# Recognition of a plasmid killer protein by a nanobody

The target is a plasmid maintenance system killer protein, or possibly one domain of it. Its site is largely helical, with adjoining loops, and mixes charged side chains with nonpolar ones.

Target sequence: MEIFYKTKKLAKVLNSSKLIDKNYGASANKLKIRLDDMAMADNLEILMGLPGRHHPLTGDRKGQFACDLEHPFRLIYEPANEPLPTDENNSLIYSEVTIVEIIEVKDYH

The binder is a nanobody of 113 residues, whose three recognition loops are CDR1, CDR2 and CDR3.

Starting design: QVQLQESGGGLVQAGGSLRLSCAASGNDVGTFAMGWYRQAPGKEREFVAAISYSGYTKYADSVKGRFTISRDNAKNTVYLQMNSLKPEDTAVYYCASGLGTYWGQGTQVTVSS

A model of the two together, with the target as the first chain:
Amino acid sequence: MEIFYKTKKLAKVLNSSKLIDKNYGASANKLKIRLDDMAMADNLEILMGLPGRHHPLTGDRKGQFACDLEHPFRLIYEPANEPLPTDENNSLIYSEVTIVEIIEVKDYH
Amino acid sequence: QVQLQESGGGLVQAGGSLRLSCAASGNDVGTFAMGWYRQAPGKEREFVAAISYSGYTKYADSVKGRFTISRDNAKNTVYLQMNSLKPEDTAVYYCASGLGTYWGQGTQVTVSS
């Protein structure tokens, strides 16, 4: 999939293996694996079947997704296709999501 | 820094088989997706196959069912088993890591009729 980044800082750091190591410590290796899986997967449906417990979020983060890094950290991202691919019930069509935006790395304890 | 060393190229008759290897060395070699691209004379470099660290594989339609990509994470090595080779498979085959961040020097594959 195509990967966008919410901030210029995220784009700079997450496009550099060295900066990932410097900024994310114990989570650095899993973060690189998650980013490579995102880039390699053709769509969100494929990504959701890959390791890292990818799942939709609820509440204040409805429409966003998470996957695991080193506990308790998660990588937060969202579909970024314009318009978002939805069915007649306004449900997201995962196989048609081809663009994601990285939002943040966060502690969800 | 990742360095990639390809091997296994050569001359083979149509219908034959070859196995390409790509050994990765340097920092972070165990966390990147790895793959194979090829370039025939006068053509643009094209995707052949890729494998993620987690074992997810992708193939170009032109090689699906004939080529198999695999990896040995303990050796940081990726393999391309090429079966039922055709003259159209003649190209320089490049190993890539990080979805094209790092490239090998290429190995020539020539399939004769």
């Amino acid at each position: 999939m195509e990967i966008f980044y919410k901030t210029k800082k995220l784009a700079k750091v997450l496009n550099s293996s060295k900066l990932i190591d410097k900024n994310y410590g114990a989570s650095a290796n899993k973060l690189k694996i998650r980013l490579d899986d995102m880039a390699m997967a053709d769509n969100l449906e494929i990504l959701m079947g890959l390791p890292g417990r990818h799942h939709p979020l609820t509440g204040d983060r409805k429409g966003q997704f998470a996957c695991d890094l080193e506990h308790p950290f998660r990588l937060i991202y969202e579909p970024a296709n314009e318009p978002l691919p939805t069915d007649e019930n306004n449900s997201l069509i995962y196989s048609e999501v081809t663009i994601v935006e990285i939002i943040e790395v966060k502690d969800y304890h | 820094q990742v360095q990639l060393q390809e091997s296994g190229g050569g001359l083979v008759q149509a219908g034959g088989s070859l196995r390409l290897s790509c050994a990765a060395s340097g920092n972070d070699v165990g966390t990147f997706a790895m793959g194979w691209y090829r370039q025939a004379p006068g053509k643009e470099r094209e995707f052949v196959a890729a494998i993620s660290y987690s074992g997810y594989t992708k193939y170009a339609d032109s090689v699906k069912g004939r080529f198999t990509i695999s990896r040995d994470n303990a050796k940081n090595t990726v393999y391309l088993q090429m079966n039922s080779l055709k003259p159209e498979d003649t190209a320089v085959y490049y190993c890539a890591s990080g979805l094209g961040t790092y490239w090998g020097q290429g190995t020539q594959v020539t399939v004769s009729s």

Residues are numbered sequentially along each chain, not by an antibody convention. All structures and binding outcomes here come from prediction, not measurement.

At the outset, CDR1 meets target S17, N29, K32, I33 and D36. CDR2 reaches target I33, D37, M40, D42, I46, L50 and P51, while CDR3 rests on target A39 and M40. Each variant is made from the working design, the best so far, and compared with it.

## Position 54 and the surrounding loops

The S54L variant is predicted to bind much less strongly and is set aside. Binder S54, in CDR2, hydrogen-bonds to target D37 and lies against target P51. With leucine, the complex cannot be placed reliably. A plausible reading is that leucine removes the carboxylate's partner and adds bulk where there is little room.

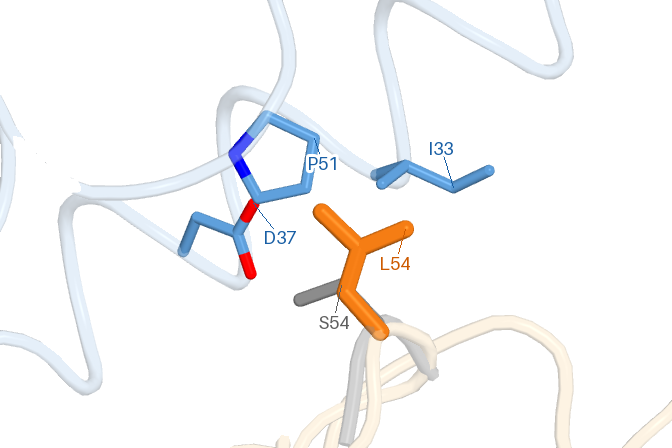
S54L laid onto the earlier pose near target I33, D37 and P51, with the old side chain gray, the new one orange and target residues blue. These views use one predicted model apiece and draw its polar contacts as dashes; a bond that most other predictions lack is treated as absent in the text.

Per the model, D28E with S54Q probably impairs recognition of the target, and the pair is dropped. Binder D28, in CDR1, hydrogen-bonds to target S17 and forms a salt bridge with target K32, despite the nearby negative charge of target D21. The variant's binding geometry is uncertain. Both replacements remain polar but are longer, so either could overreach its partner.

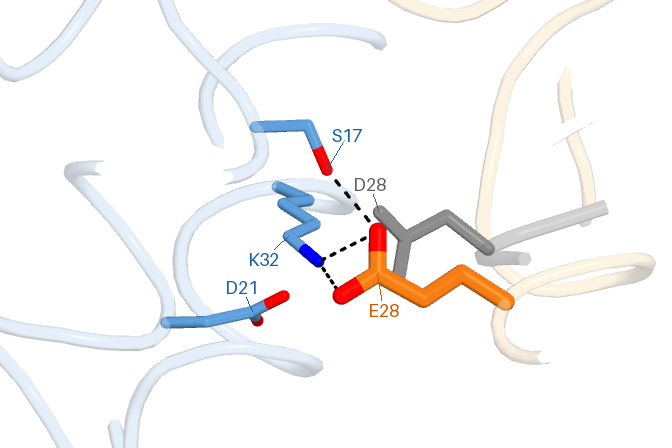
D28E with target S17, D21 and K32.

As a result of F32H, I51F and L99N, much of the predicted affinity is lost, so the starting design stands. Binder F32 in CDR1 only grazes target S17 and D36, and binder I51 in CDR2 grazes target M40. Binder L99 in CDR3 makes nonpolar contact with target A39 and M40. No dependable arrangement emerges for the variant, and the loss cannot be assigned to one substitution.

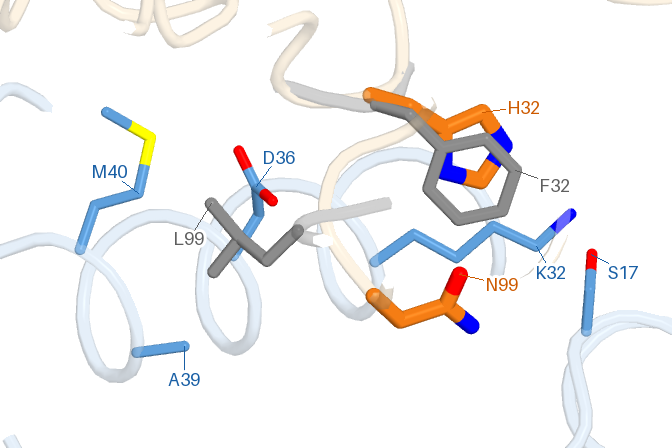
L99N and F32H with target S17, K32, D36, A39 and M40.

## CDR2 and the surface around target M40

The A50M variant's predicted affinity seems about the same as that of the working design, and alanine stays. Binder A50, in CDR2, hardly reaches target M40, whereas methionine packs against it. Binder L99 meanwhile loses its own contact with M40, so one nonpolar contact may simply replace another.

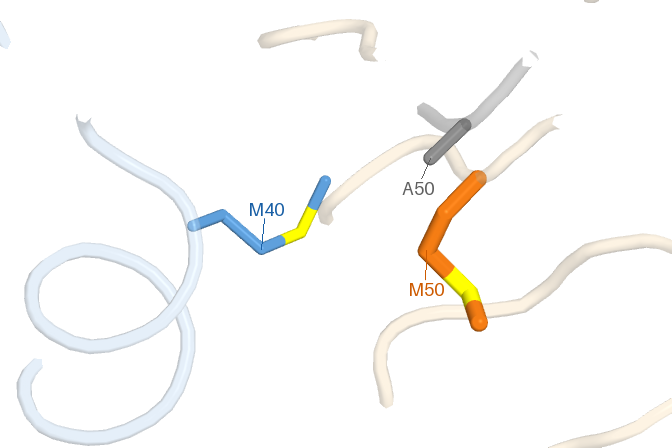
A50M with target M40.

The variant combining A50T, I51F and S54V is expected to bind far less strongly and is discarded. Binder A50 and I51 have only marginal contact with target M40, but valine at 54 cannot supply serine's hydrogen bond to target D37. The model finds no convincing placement. The result echoes S54L, although I51F has now also appeared in two weakened variants.

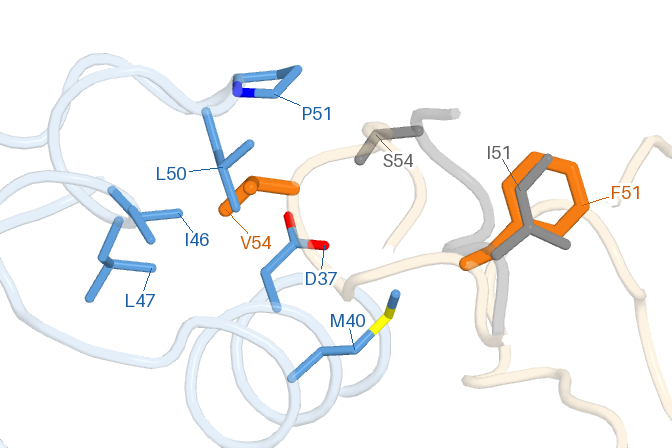
S54V and I51F laid onto the earlier pose near target D37, M40, I46, L50 and P51.

According to the model, F32H, S52T and L99E together probably enhance recognition, and this variant becomes the working design. Binder T52, in CDR2, keeps serine's contact with target M40 and adds a hydrogen bond to target D37. Binder H32 only brushes target D36, and E99 gives up leucine's packing for a faint touch on target A39. The new hydrogen bond is an attractive explanation, perhaps because threonine's methyl group helps orient its hydroxyl, but S52T is not tested alone.

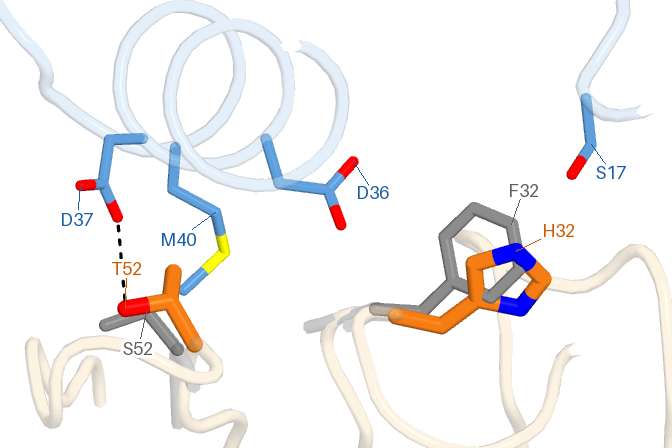
S52T and F32H with target S17, D36, D37 and M40.

With Y56N and E99V, a large share of the computed affinity is lost, and neither is kept. Binder Y56, in CDR2, covers the nonpolar patch of target M40, I46 and L50, while E99 contributes little contact. The variant has no well-defined bound position. Losing the aromatic ring is the likelier cause, since small, polar asparagine could hardly cover the same surface.

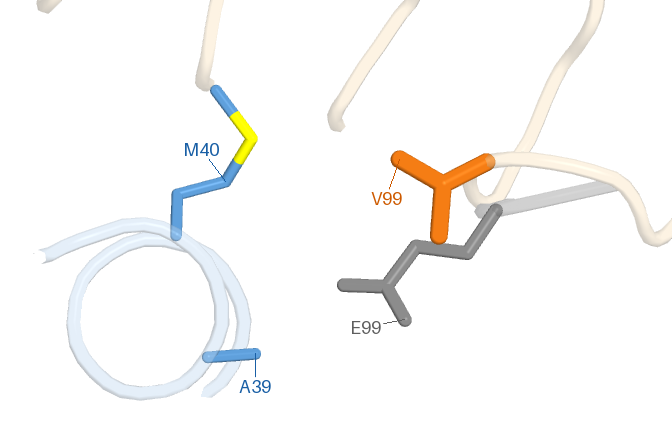
E99V laid onto the earlier pose near target A39 and M40.

## CDR1 and its CDR2 neighbours along the helical face

Seemingly, the variant with D28R and A33V has far lower predicted affinity than the working design, which is retained. Arginine reverses the charge that pairs binder D28 with target K32. Binder A33, in CDR1, hydrogen-bonds to target D36 through its backbone, a close approach that branched valine might obstruct. The modelled complex is too uncertain to separate these possibilities.

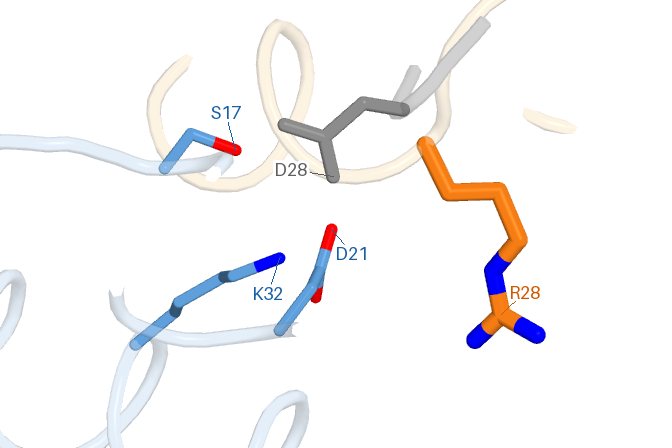
D28R with target S17, D21 and K32.

The variant carrying T52S, Y53L and S54R is predicted to bind much more weakly and is not pursued. In the working design, binder T52 and S54 both hydrogen-bond to target D37, and binder Y53 lies on target I33. Once all three CDR2 residues change, no reliable docking is found. Arginine could in principle pair with D37, but it may be too long for a place that serine fits.

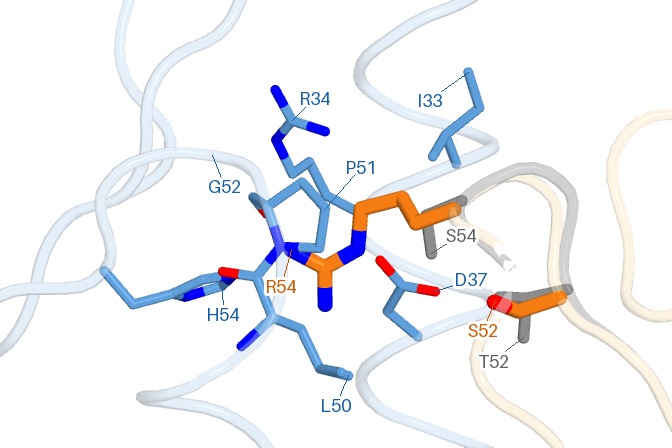
S54R and T52S laid onto the earlier pose near target I33, R34, D37, L50 and P51.

Per the model, T31V probably enhances recognition greatly, and it enters the working design. Binder T31, in CDR1, packs against target N29 and I33. Valine, nearly the same shape but with a methyl in place of the hydroxyl, contacts target K32 as well. It probably suits a surface made of isoleucine and the hydrocarbon portions of polar side chains.

The effect spreads to CDR2, where binder T52 now packs against target D36 and D37, and binder Y56 against target A41. Binder D28 loses its hydrogen bond to target S17 and its salt bridge with target K32, so these appear dispensable here.

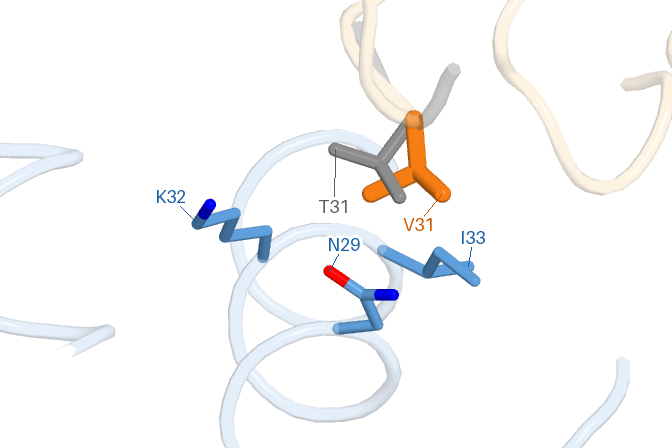
T31V with target N29, K32 and I33.

As a result of V31I, H32F and E99L, predicted affinity falls sharply, and the working design is unchanged. Binder I31 contacts the same target residues as valine, and F32, like histidine, only skims target S17, K32 and D36. Binder L99 reaches target M40 and the D28 salt bridge returns, but binder T52 loses its packing on target D36 and D37. A slightly displaced CDR2 may matter, though the contacts do not fully explain so large a drop.

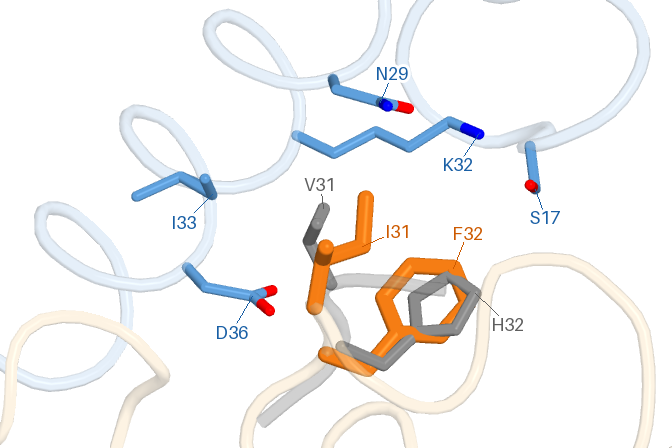
V31I and H32F with target S17, N29, K32, I33 and D36.

The modelled affinity of the variant with V31Y and S54K appears far below that of the working design, so both are rejected. Tyrosine puts a large ring where binder V31 fits against target N29, K32 and I33. Lysine replaces the short hydroxyl-bearing side chain serving target D37. No trustworthy complex results, and crowding at either position could be responsible.

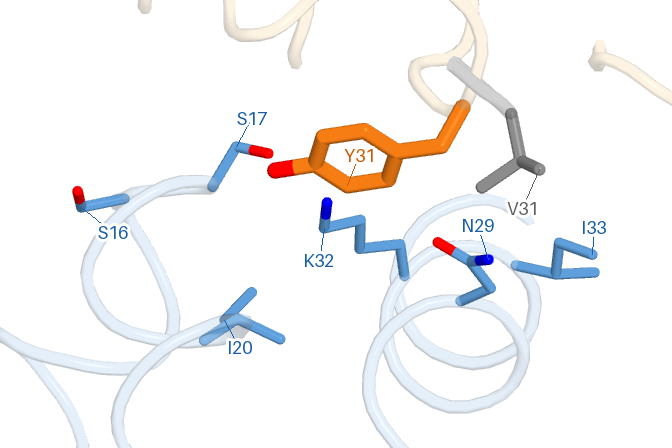
V31Y with target S16, S17, I20, N29, K32 and I33.

## CDR3 and the flanking loops

The variant with G30S and E99F is predicted to bind more strongly, and it becomes the working design. Neither glycine nor serine at binder position 30, in CDR1, holds a steady target contact. Binder E99 has none by this stage either, whereas F99 packs against target D36, A39 and M40. The ring probably supplies the gain by covering this surface and removing a negative charge near D36, although serine could help indirectly through loop shape.

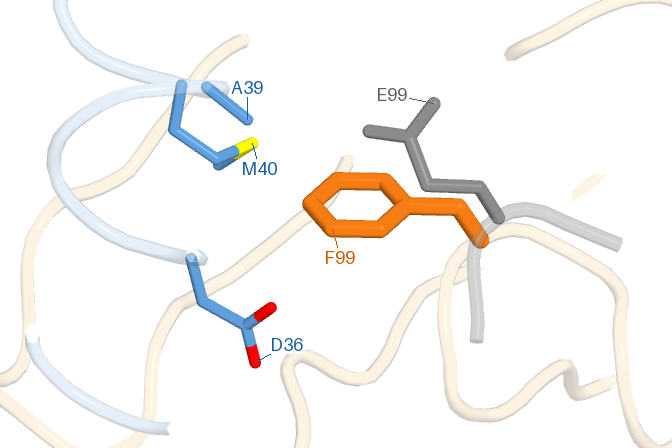
E99F with target D36, A39 and M40.

In the model, S54I probably impairs recognition severely, and serine is kept. Isoleucine cannot reproduce the hydrogen bond from binder S54 to target D37, and the complex becomes poorly defined. As with leucine, any nonpolar contact with target P51 seems insufficient compensation.

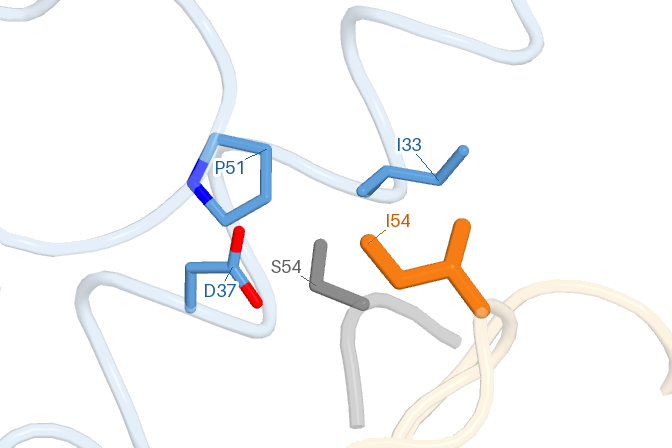
S54I with target I33, D37 and P51.

Through K58Y, much of the expected affinity is lost, and the substitution is dropped. Binder K58, in CDR2, packs against target M40, hydrogen-bonds to its backbone and forms a salt bridge with target D42. The tyrosine variant yields no credible bound arrangement. A neutral, rigid ring presumably cannot replace a flexible hydrocarbon chain with a charged tip.

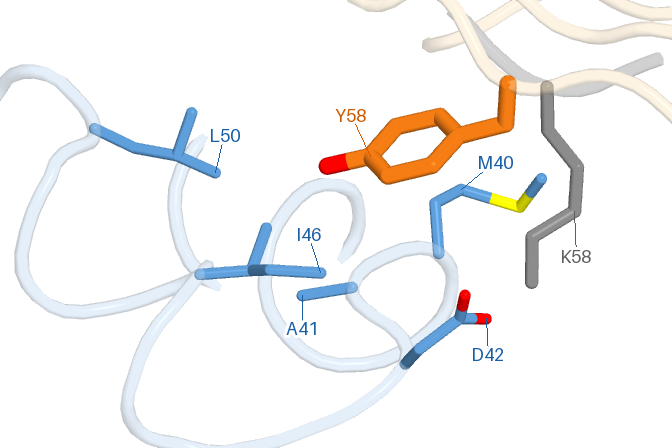
K58Y with target M40, A41, D42, I46 and L50.

Seemingly, the variant with H32D and K58M has lower predicted affinity than the working design, and it is not adopted. Binder H32, which now hydrogen-bonds to target S17, gives way to a negative charge near target D36. Binder M58 keeps the packing on target M40 but loses the backbone hydrogen bond and the salt bridge with target D42. Binder F99 also loses contact with target A39. Both substitutions worsen the charge match, so either may contribute.

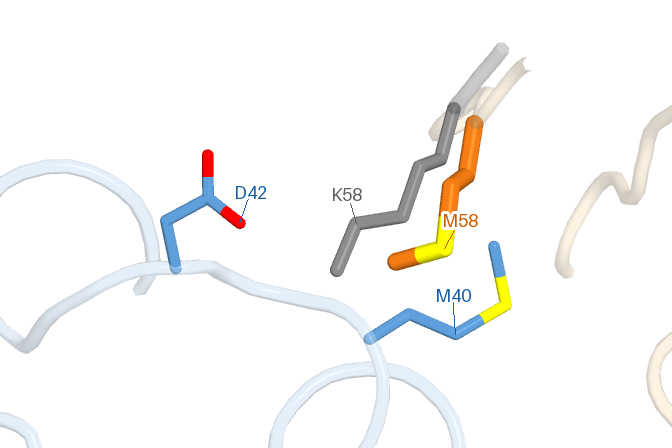
K58M with target M40 and D42.

## The assembled interface

The best design overall carries G30S, T31V, F32H, S52T and L99F relative to the start. It is predicted to bind far more strongly, with a confidently modelled interface.

Final design: QVQLQESGGGLVQAGGSLRLSCAASGNDVSVHAMGWYRQAPGKEREFVAAITYSGYTKYADSVKGRFTISRDNAKNTVYLQMNSLKPEDTAVYYCASGFGTYWGQGTQVTVSS

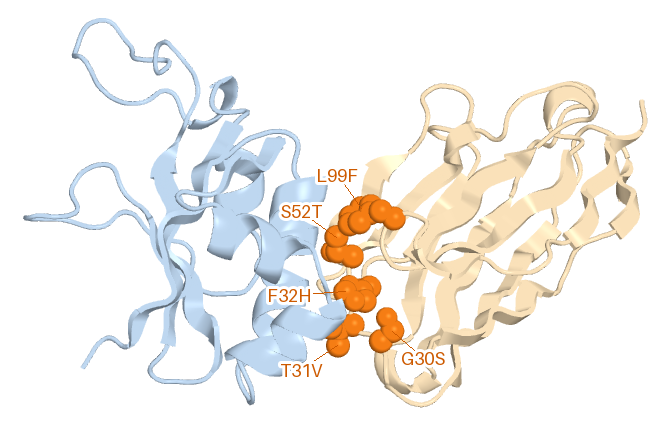
The whole final complex, with the target pale blue, the binder pale orange and side chains that differ from the start as orange spheres.

## What the target asks of a binder

The predictions favor nonpolar packing around target M40, bordered by well-placed polar groups. Binder Y56 and F99 provide aromatic cover, while A50 needs no extra bulk. Binder K58 supplies both packing on M40 and a positive charge for target D42.

Target D37 is best served by short hydroxyl-bearing side chains, T52 and S54. In CDR1, compact, nonpolar V31 gives the clearest single gain, lying on target N29, K32 and I33. Binder Y53 also covers target I33, H32 bonds to target S17, and the A33 backbone bonds to target D36, though these residues are never changed alone.

The predictions weigh most clearly against larger nonpolar residues at binder position 54, where every replacement tried accompanies a loss, and against exchanging lysine 58 for tyrosine. Combined substitutions also counsel against enlarging positions 31 or 33, changing 51 to phenylalanine, shrinking Y56, or placing an acid at 32 beside target D36.